Editing a minibinder against an archaeal nascent polypeptide-associated complex protein

Target, from unclassified Candidatus Micrarchaeota: MMDPKNLEKMMKQLNQMGLKQRSLDAGRVIIECGAENIIISDPSVMEIEMHGQKSYQISGKVSVSAKINEDDLELIMEQAGASHESAEKALADANGDIAKAILNLKGE

Starting binder, 78 residues: SDEDEILDLTPHPVRNENGEIEAYIIVVSDPFKRLDPETQRAVGILQHALVVPDPDISTEDLKRAAREFLRRIRRRRQ

Backbone model:
Amino acid sequence: MMDPKNLEKMMKQLNQMGLKQRSLDAGRVIIECGAENIIISDPSVMEIEMHGQKSYQISGKVSVSAKINEDDLELIMEQAGASHESAEKALADANGDIAKAILNLKGE
Amino acid sequence: SDEDEILDLTPHPVRNENGEIEAYIIVVSDPFKRLDPETQRAVGILQHALVVPDPDISTEDLKRAAREFLRRIRRRRQ
């Protein structure tokens, strides 16, 4: 069972470890994670640093989208004879399905 | 539970060109909504300490203290 004095001692110890904290005024946050992007709109961002180690604690409206691979876009542009913008839109409309994007562009 | 949601963190490491970790990004929720600023700061510090490895901090002691702290916050909100 945790004694309230232990909690207070822990908070004092954390503060003595050179804690630095600030809020960041950000318009949006994008986290690029392998095959997907995590997008946070209307974010609240707090930066915390202890012993030179940083973390960013972010909340907001979270959405996830497929990461656009430039090699995939180049393949679509080559195979379908499409501009970068057209290939990008087609790949997004096809939810990352390259073959579908190419076929849609050719059949359009 | 609300405590488990606040303490169940998935860190996203930010790496430099050499693959070294420069920072951790934590996407957080606030199930206690409308926490006062001081309490929000304390929760953030606890979340940082749980995610970022630090040899001077016992992770298990910190988890135990953090859960008790969060239970006290919930009781004050009713």

The binder's second strand pairs with the target strand running from K54 to I58, while its third helix lies against target M11, L19, I48 and M50. All structures and outcomes here are computed predictions, untested by experiment. Every edit is in the binder, and target residues are marked as such. Each mutant is built from the working design, the best so far.

Problem. H12 rests on target I31, V28 lies against target Q57 and S59, and D30 has no stable partner. Is H12Y, V28M and D30E a predicted upgrade over the starting binder?

Solution. Yes, and all three edits carry forward. Y12 extends to target C33 and I38, M28 adds packing on target I58, and E30 stays free. Binder K33 gains a hydrogen bond to the target's G60 backbone. Broader nonpolar coverage probably helps, though no edit is tested alone.

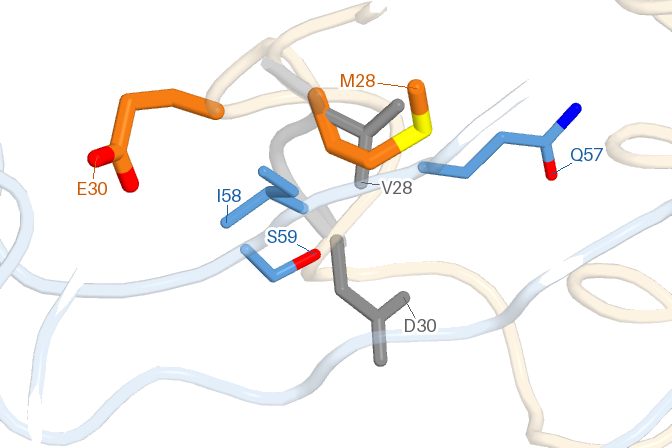
V28M and D30E near target Q57, I58 and S59, with old side chains gray, new ones orange and target residues blue. In every panel, a dashed line is a polar contact in that particular model; the text counts only contacts that most of the models share.

Problem. Y24 makes backbone hydrogen bonds with target K54 and Y56, while V43 and I73 make no lasting contact. Imagine a mutant with Y24H, V43I and I73L. How does its predicted affinity compare?

Solution. It is roughly unchanged, so the working design stays. H24 keeps the bonds, which need only its backbone, and the other two positions remain off the interface.

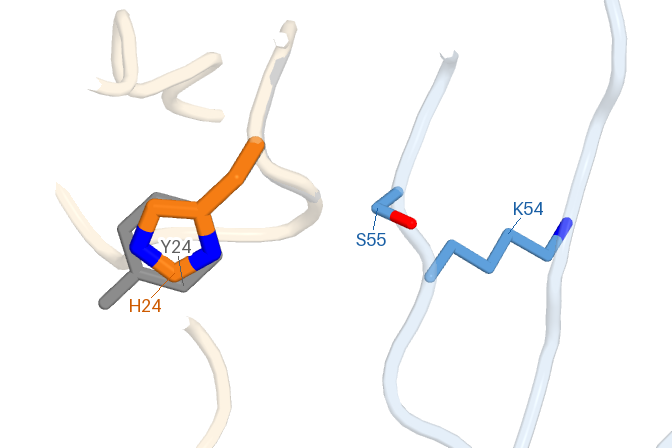
Y24H beside target K54 and S55.

Problem. Y24 pairs with the target strand, and A42 grazes target M11. H48 sits among target I48, M50 and K54 and hydrogen-bonds to target S55. Do Y24W, A42P and H48F make a stronger or weaker predicted binder?

Solution. A much weaker one, with no reliable binding pose. Phenylalanine cannot make histidine's hydrogen bond, and proline may disrupt the third helix.

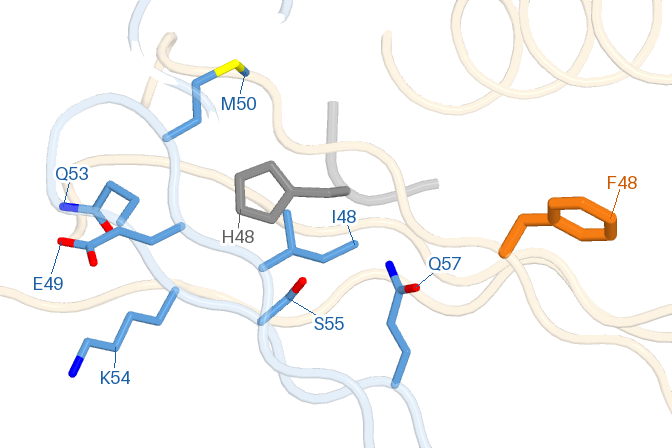
H48F, overlaid on the earlier pose, among target I48, M50, K54 and S55.

Problem. F32 brushes target S59, G44's backbone bonds to target Q57, and E68 has no regular partner. Is predicted binding preserved with F32H, G44A and E68R?

Solution. Yes, essentially, and the working design stands. A44 keeps the bond and adds a methyl against target I48, H32 comes free, and R68 skims target M1 and M2. Binder K33 loses its hold on target S59 and G60, so gains and losses may cancel.

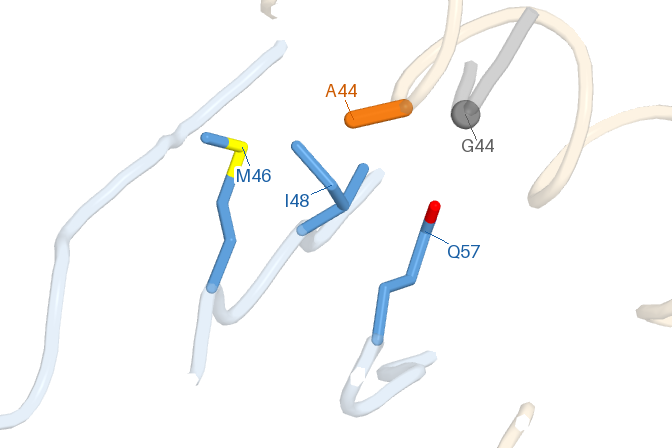
G44A near target M46, I48 and Q57.

Problem. E22 and F32 lightly touch target K54 and S59 respectively, and L46 nestles against target L7 and M11. Is the E22Q, F32L and L46F mutant a predicted upgrade?

Solution. No, it is a steep downgrade without a dependable pose. L46 has the most contact to lose, and a rigid ring may fit poorly against the target's helical surface.

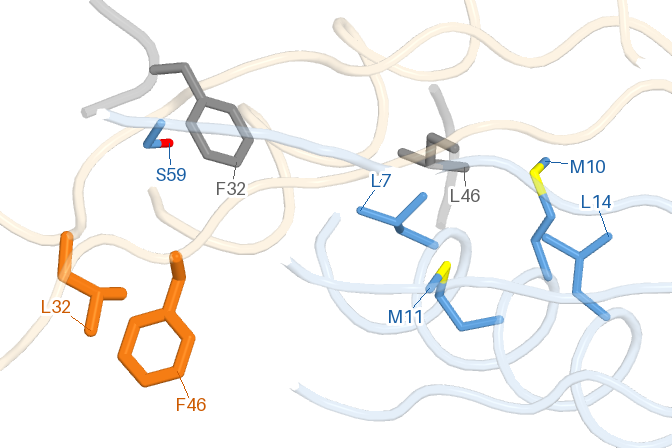
L46F and F32L, overlaid on the earlier pose, with target L7, M11, L14 and S59.

Problem. A23 meets target K54 and Y56, M28 spans target Q57 to S59, and K33 contacts target S59 and G60. Picture a mutant with A23G, M28I and K33P. How does its modelled affinity compare?

Solution. It is lower. G23 only grazes target K54, I28 retains just its backbone bond to target I58, and P33 loses contact. Thinner packing along the target strand probably outweighs the new contacts binder I57 makes with target M50 and H51.

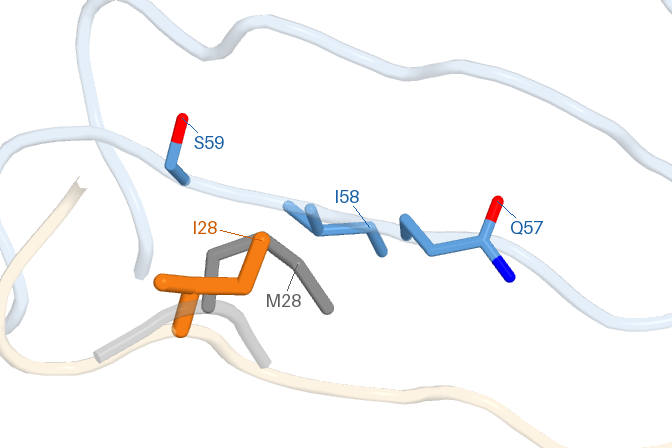
M28I beside target Q57, I58 and S59.

Problem. L46 lies on target L7 and M11, A65 brushes target M2, and R72 has no consistent partner. With L46A, A65K and R72E, is the binder predicted to be stronger or weaker?

Solution. Far weaker, and no pose is convincing. Alanine would leave the nonpolar patch at target L7 and M11 underfilled, although the charge changes could also contribute.

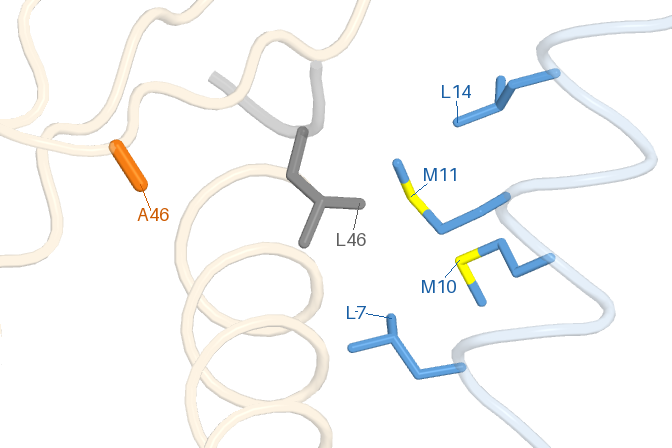
L46A, overlaid on the earlier pose, near target L7, M10, M11 and L14.

Problem. V27 touches target I40, F32 skims target S59, and I45 fits among target M11, L14, L19 and Q21. Is computed binding preserved with V27Y, F32S and I45Y?

Solution. No, it falls sharply and the pose becomes uncertain. Tyrosines may be too bulky for two spaces that hold compact aliphatic side chains.

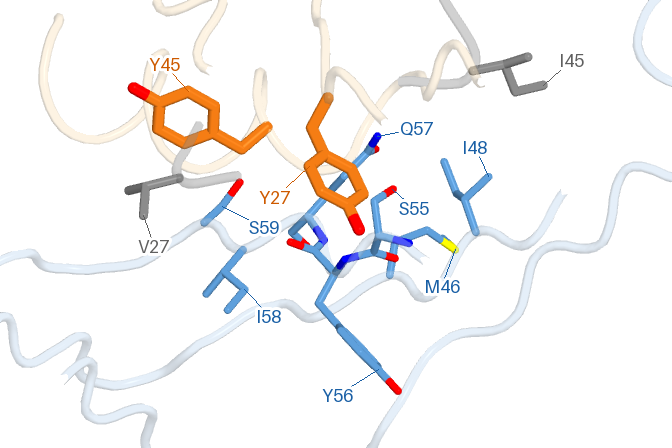
I45Y and V27Y, overlaid on the earlier pose, with target M46, I48, Y56 and I58.

Problem. I26 leans on target Q57 and pairs through its backbone with target Y56 and I58. K33 meets target S59 and G60, and A42 grazes target M11. Is I26E, K33H and A42G a predicted upgrade?

Solution. No, it is a large downgrade. E26 keeps the backbone bonds but loses the packing, H33 loses the bond to target G60, and G42 still grazes target M11. A charged residue likely covers the target strand poorly, and glycine may loosen the helix.

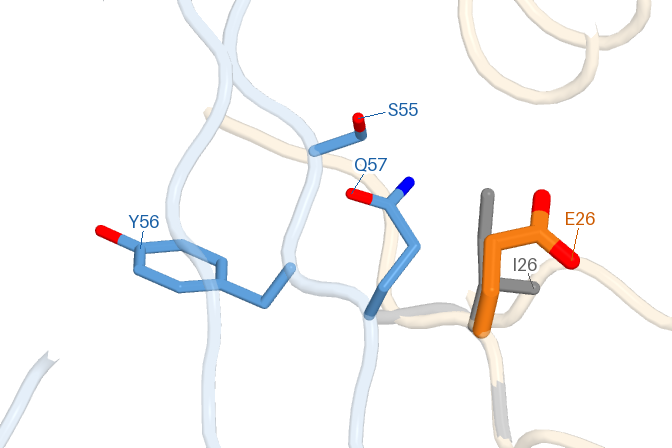
I26E beside target S55, Y56 and Q57.

Problem. Y12 covers target I31, C33 and I38, Y24 pairs with the target strand, and H48 bonds to target S55. Suppose the binder takes Y12V, Y24D and H48W. How does its expected affinity compare?

Solution. It is far lower, with no trustworthy pose. Valine has less reach, aspartate favors strands poorly, and tryptophan may crowd the space around H48. Any of these could be responsible.

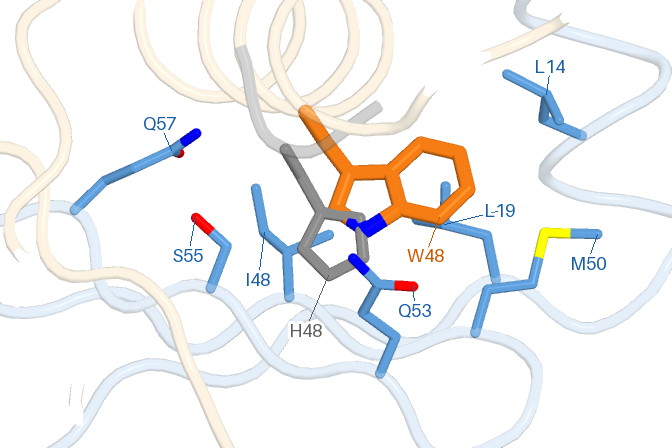
H48W among target L14, I48, M50 and S55.

Problem. I26 and M28 lie along the target strand between Y56 and S59, and I57 brushes target M17. Do I26W, M28L and I57L give a stronger or weaker predicted binder?

Solution. A much weaker one. W26 trades packing on target Q57 for S55, L28 gives up packing on target I58 and S59, and L57 comes free. The backbone pairing survives, so side-chain fit is the likelier problem. Both branched replacements for M28 reduce its coverage.

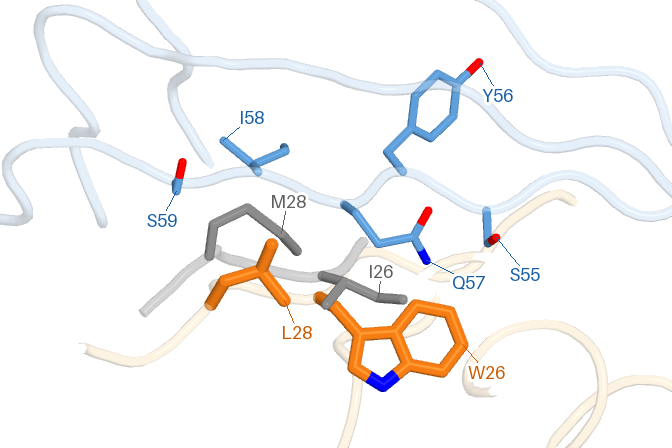
M28L and I26W along target S55 to S59.

Problem. K33 bonds to the target's G60 backbone, Q47 just reaches target Q57, and R76 makes no stable contact. Is predicted binding preserved with K33Y, Q47R and R76H?

Solution. No, it is greatly reduced, and no pose is reliable. Tyrosine may be unable to reproduce lysine's bond, but the F32H, G44A and E68R mutant loses that bond harmlessly, so contacts alone do not explain this.

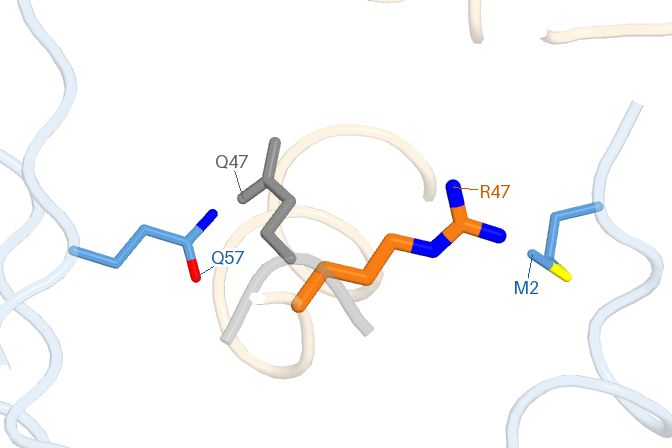
Q47R with target M2 and Q57.

Problem. D54 hydrogen-bonds to target H51, while E68 and R72 lack steady partners. Is the D54E, E68N and R72F mutant a predicted upgrade?

Solution. No, it is a sideways move and is not kept. E54 retains the bond and reaches target M17 and M50, while N68 and F72 settle on target M2. Why the extra contacts bring no gain is unclear.

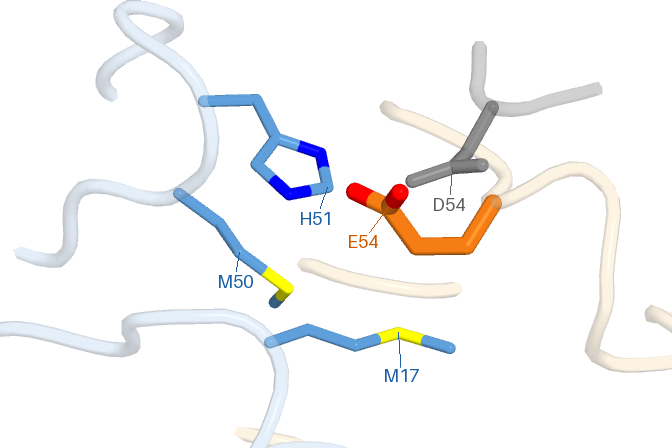
D54E near target M17, M50 and H51.

Problem. E22 skims target K54, V27 rests on target I40, and F69 rests on target L7. Imagine a version with E22I, V27T and F69V. How does its computed affinity compare?

Solution. It is much lower, without a credible pose. Threonine matches valine's shape but brings a hydroxyl into nonpolar surroundings, and V69 may be too short to reach target L7.

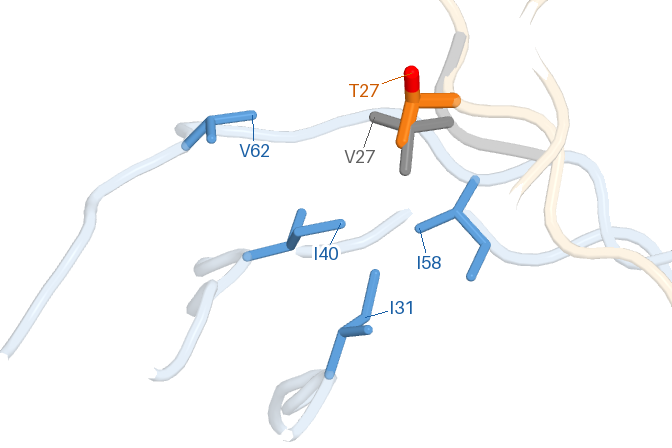
V27T among target I31, I40, I58 and V62.

Problem. K33 contacts target S59 and G60, L46 contacts target L7 and M11, and V52 contacts target Q53. With K33E, L46I and V52R, is the predicted binder stronger or weaker?

Solution. Far weaker, with the pose unresolved. Glutamate cannot donate lysine's hydrogen bond, and R52 adds bulk and charge. Larger, smaller and differently branched replacements for L46 all accompany steep losses, suggesting that leucine's shape matters.

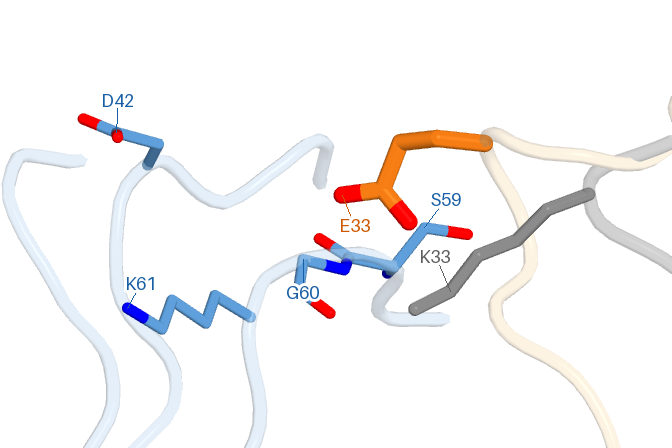
K33E, overlaid on the earlier pose, near target D42, S59, G60 and K61.

Problem. Y24 pairs with target K54 and Y56, V27 touches target I40, and A49 grazes target M50. Is modelled binding preserved with Y24F, V27I and A49S?

Solution. Yes, essentially, and the working design is unchanged. F24 keeps the pairing, I27 also reaches target I31, and S49 brushes target L14 and M50. Position 27 seems to accept a slightly larger side chain if it stays nonpolar.

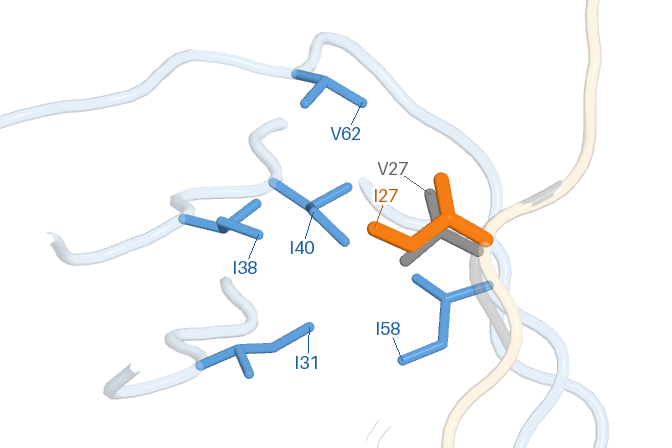
V27I among target I31, I38, I40 and I58.

Problem. I26 leans on target Q57, K33 meets target S59 and G60, and R72 has no lasting partner. Is I26F, K33Q and R72A a predicted upgrade?

Solution. Yes, and these edits are kept. F26 covers both target S55 and Q57 with the backbone pairing intact, which neither E26 nor W26 does. Q33 preserves lysine's contacts without its charge, and A72 sits against target M2. The ring's fit plausibly helps, but the edits share the credit.

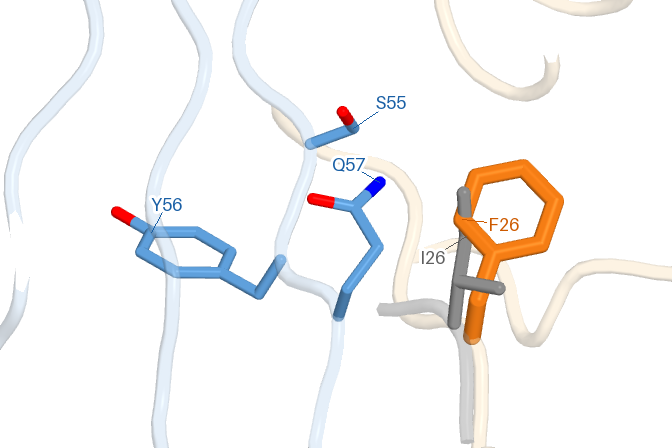
I26F beside target S55, Y56 and Q57.

The best design carries H12Y, I26F, V28M, D30E, K33Q and R72A. It has a confidently modelled interface and is predicted to bind far better than the start.

Final binder: SDEDEILDLTPYPVRNENGEIEAYIFVMSEPFQRLDPETQRAVGILQHALVVPDPDISTEDLKRAAREFLRAIRRRRQ

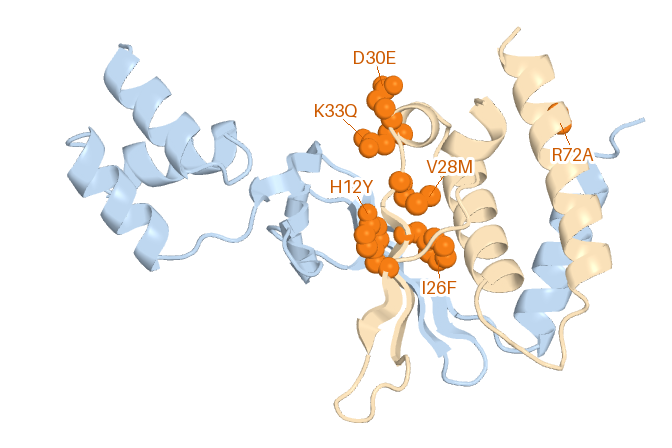
The final complex, with the target pale blue, the binder pale orange and the changed side chains as orange spheres.

Because edits come in groups, each preference is an inference. The predictions favor a binder strand paired with target K54, Y56 and I58, with side chains covering the target strand: phenylalanine at binder position 26, flexible methionine at 28 and alanine at 23. Position 24 tolerates tyrosine, phenylalanine or histidine. The target's nonpolar patch around I31, I38 and I40 suits tyrosine at binder 12 and valine or isoleucine at 27.

Against the target's helices, the predictions favor keeping binder I45, L46 and F69. They also favor histidine at binder 48, bonding to target S55, and a flexible hydrogen-bond donor such as glutamine or lysine at 33. They disfavor proline or glycine at binder 42, acidic residues at 24, 26 or 33, a polar side chain at 27, and bulkier aromatics at 27, 45, 46 or 48.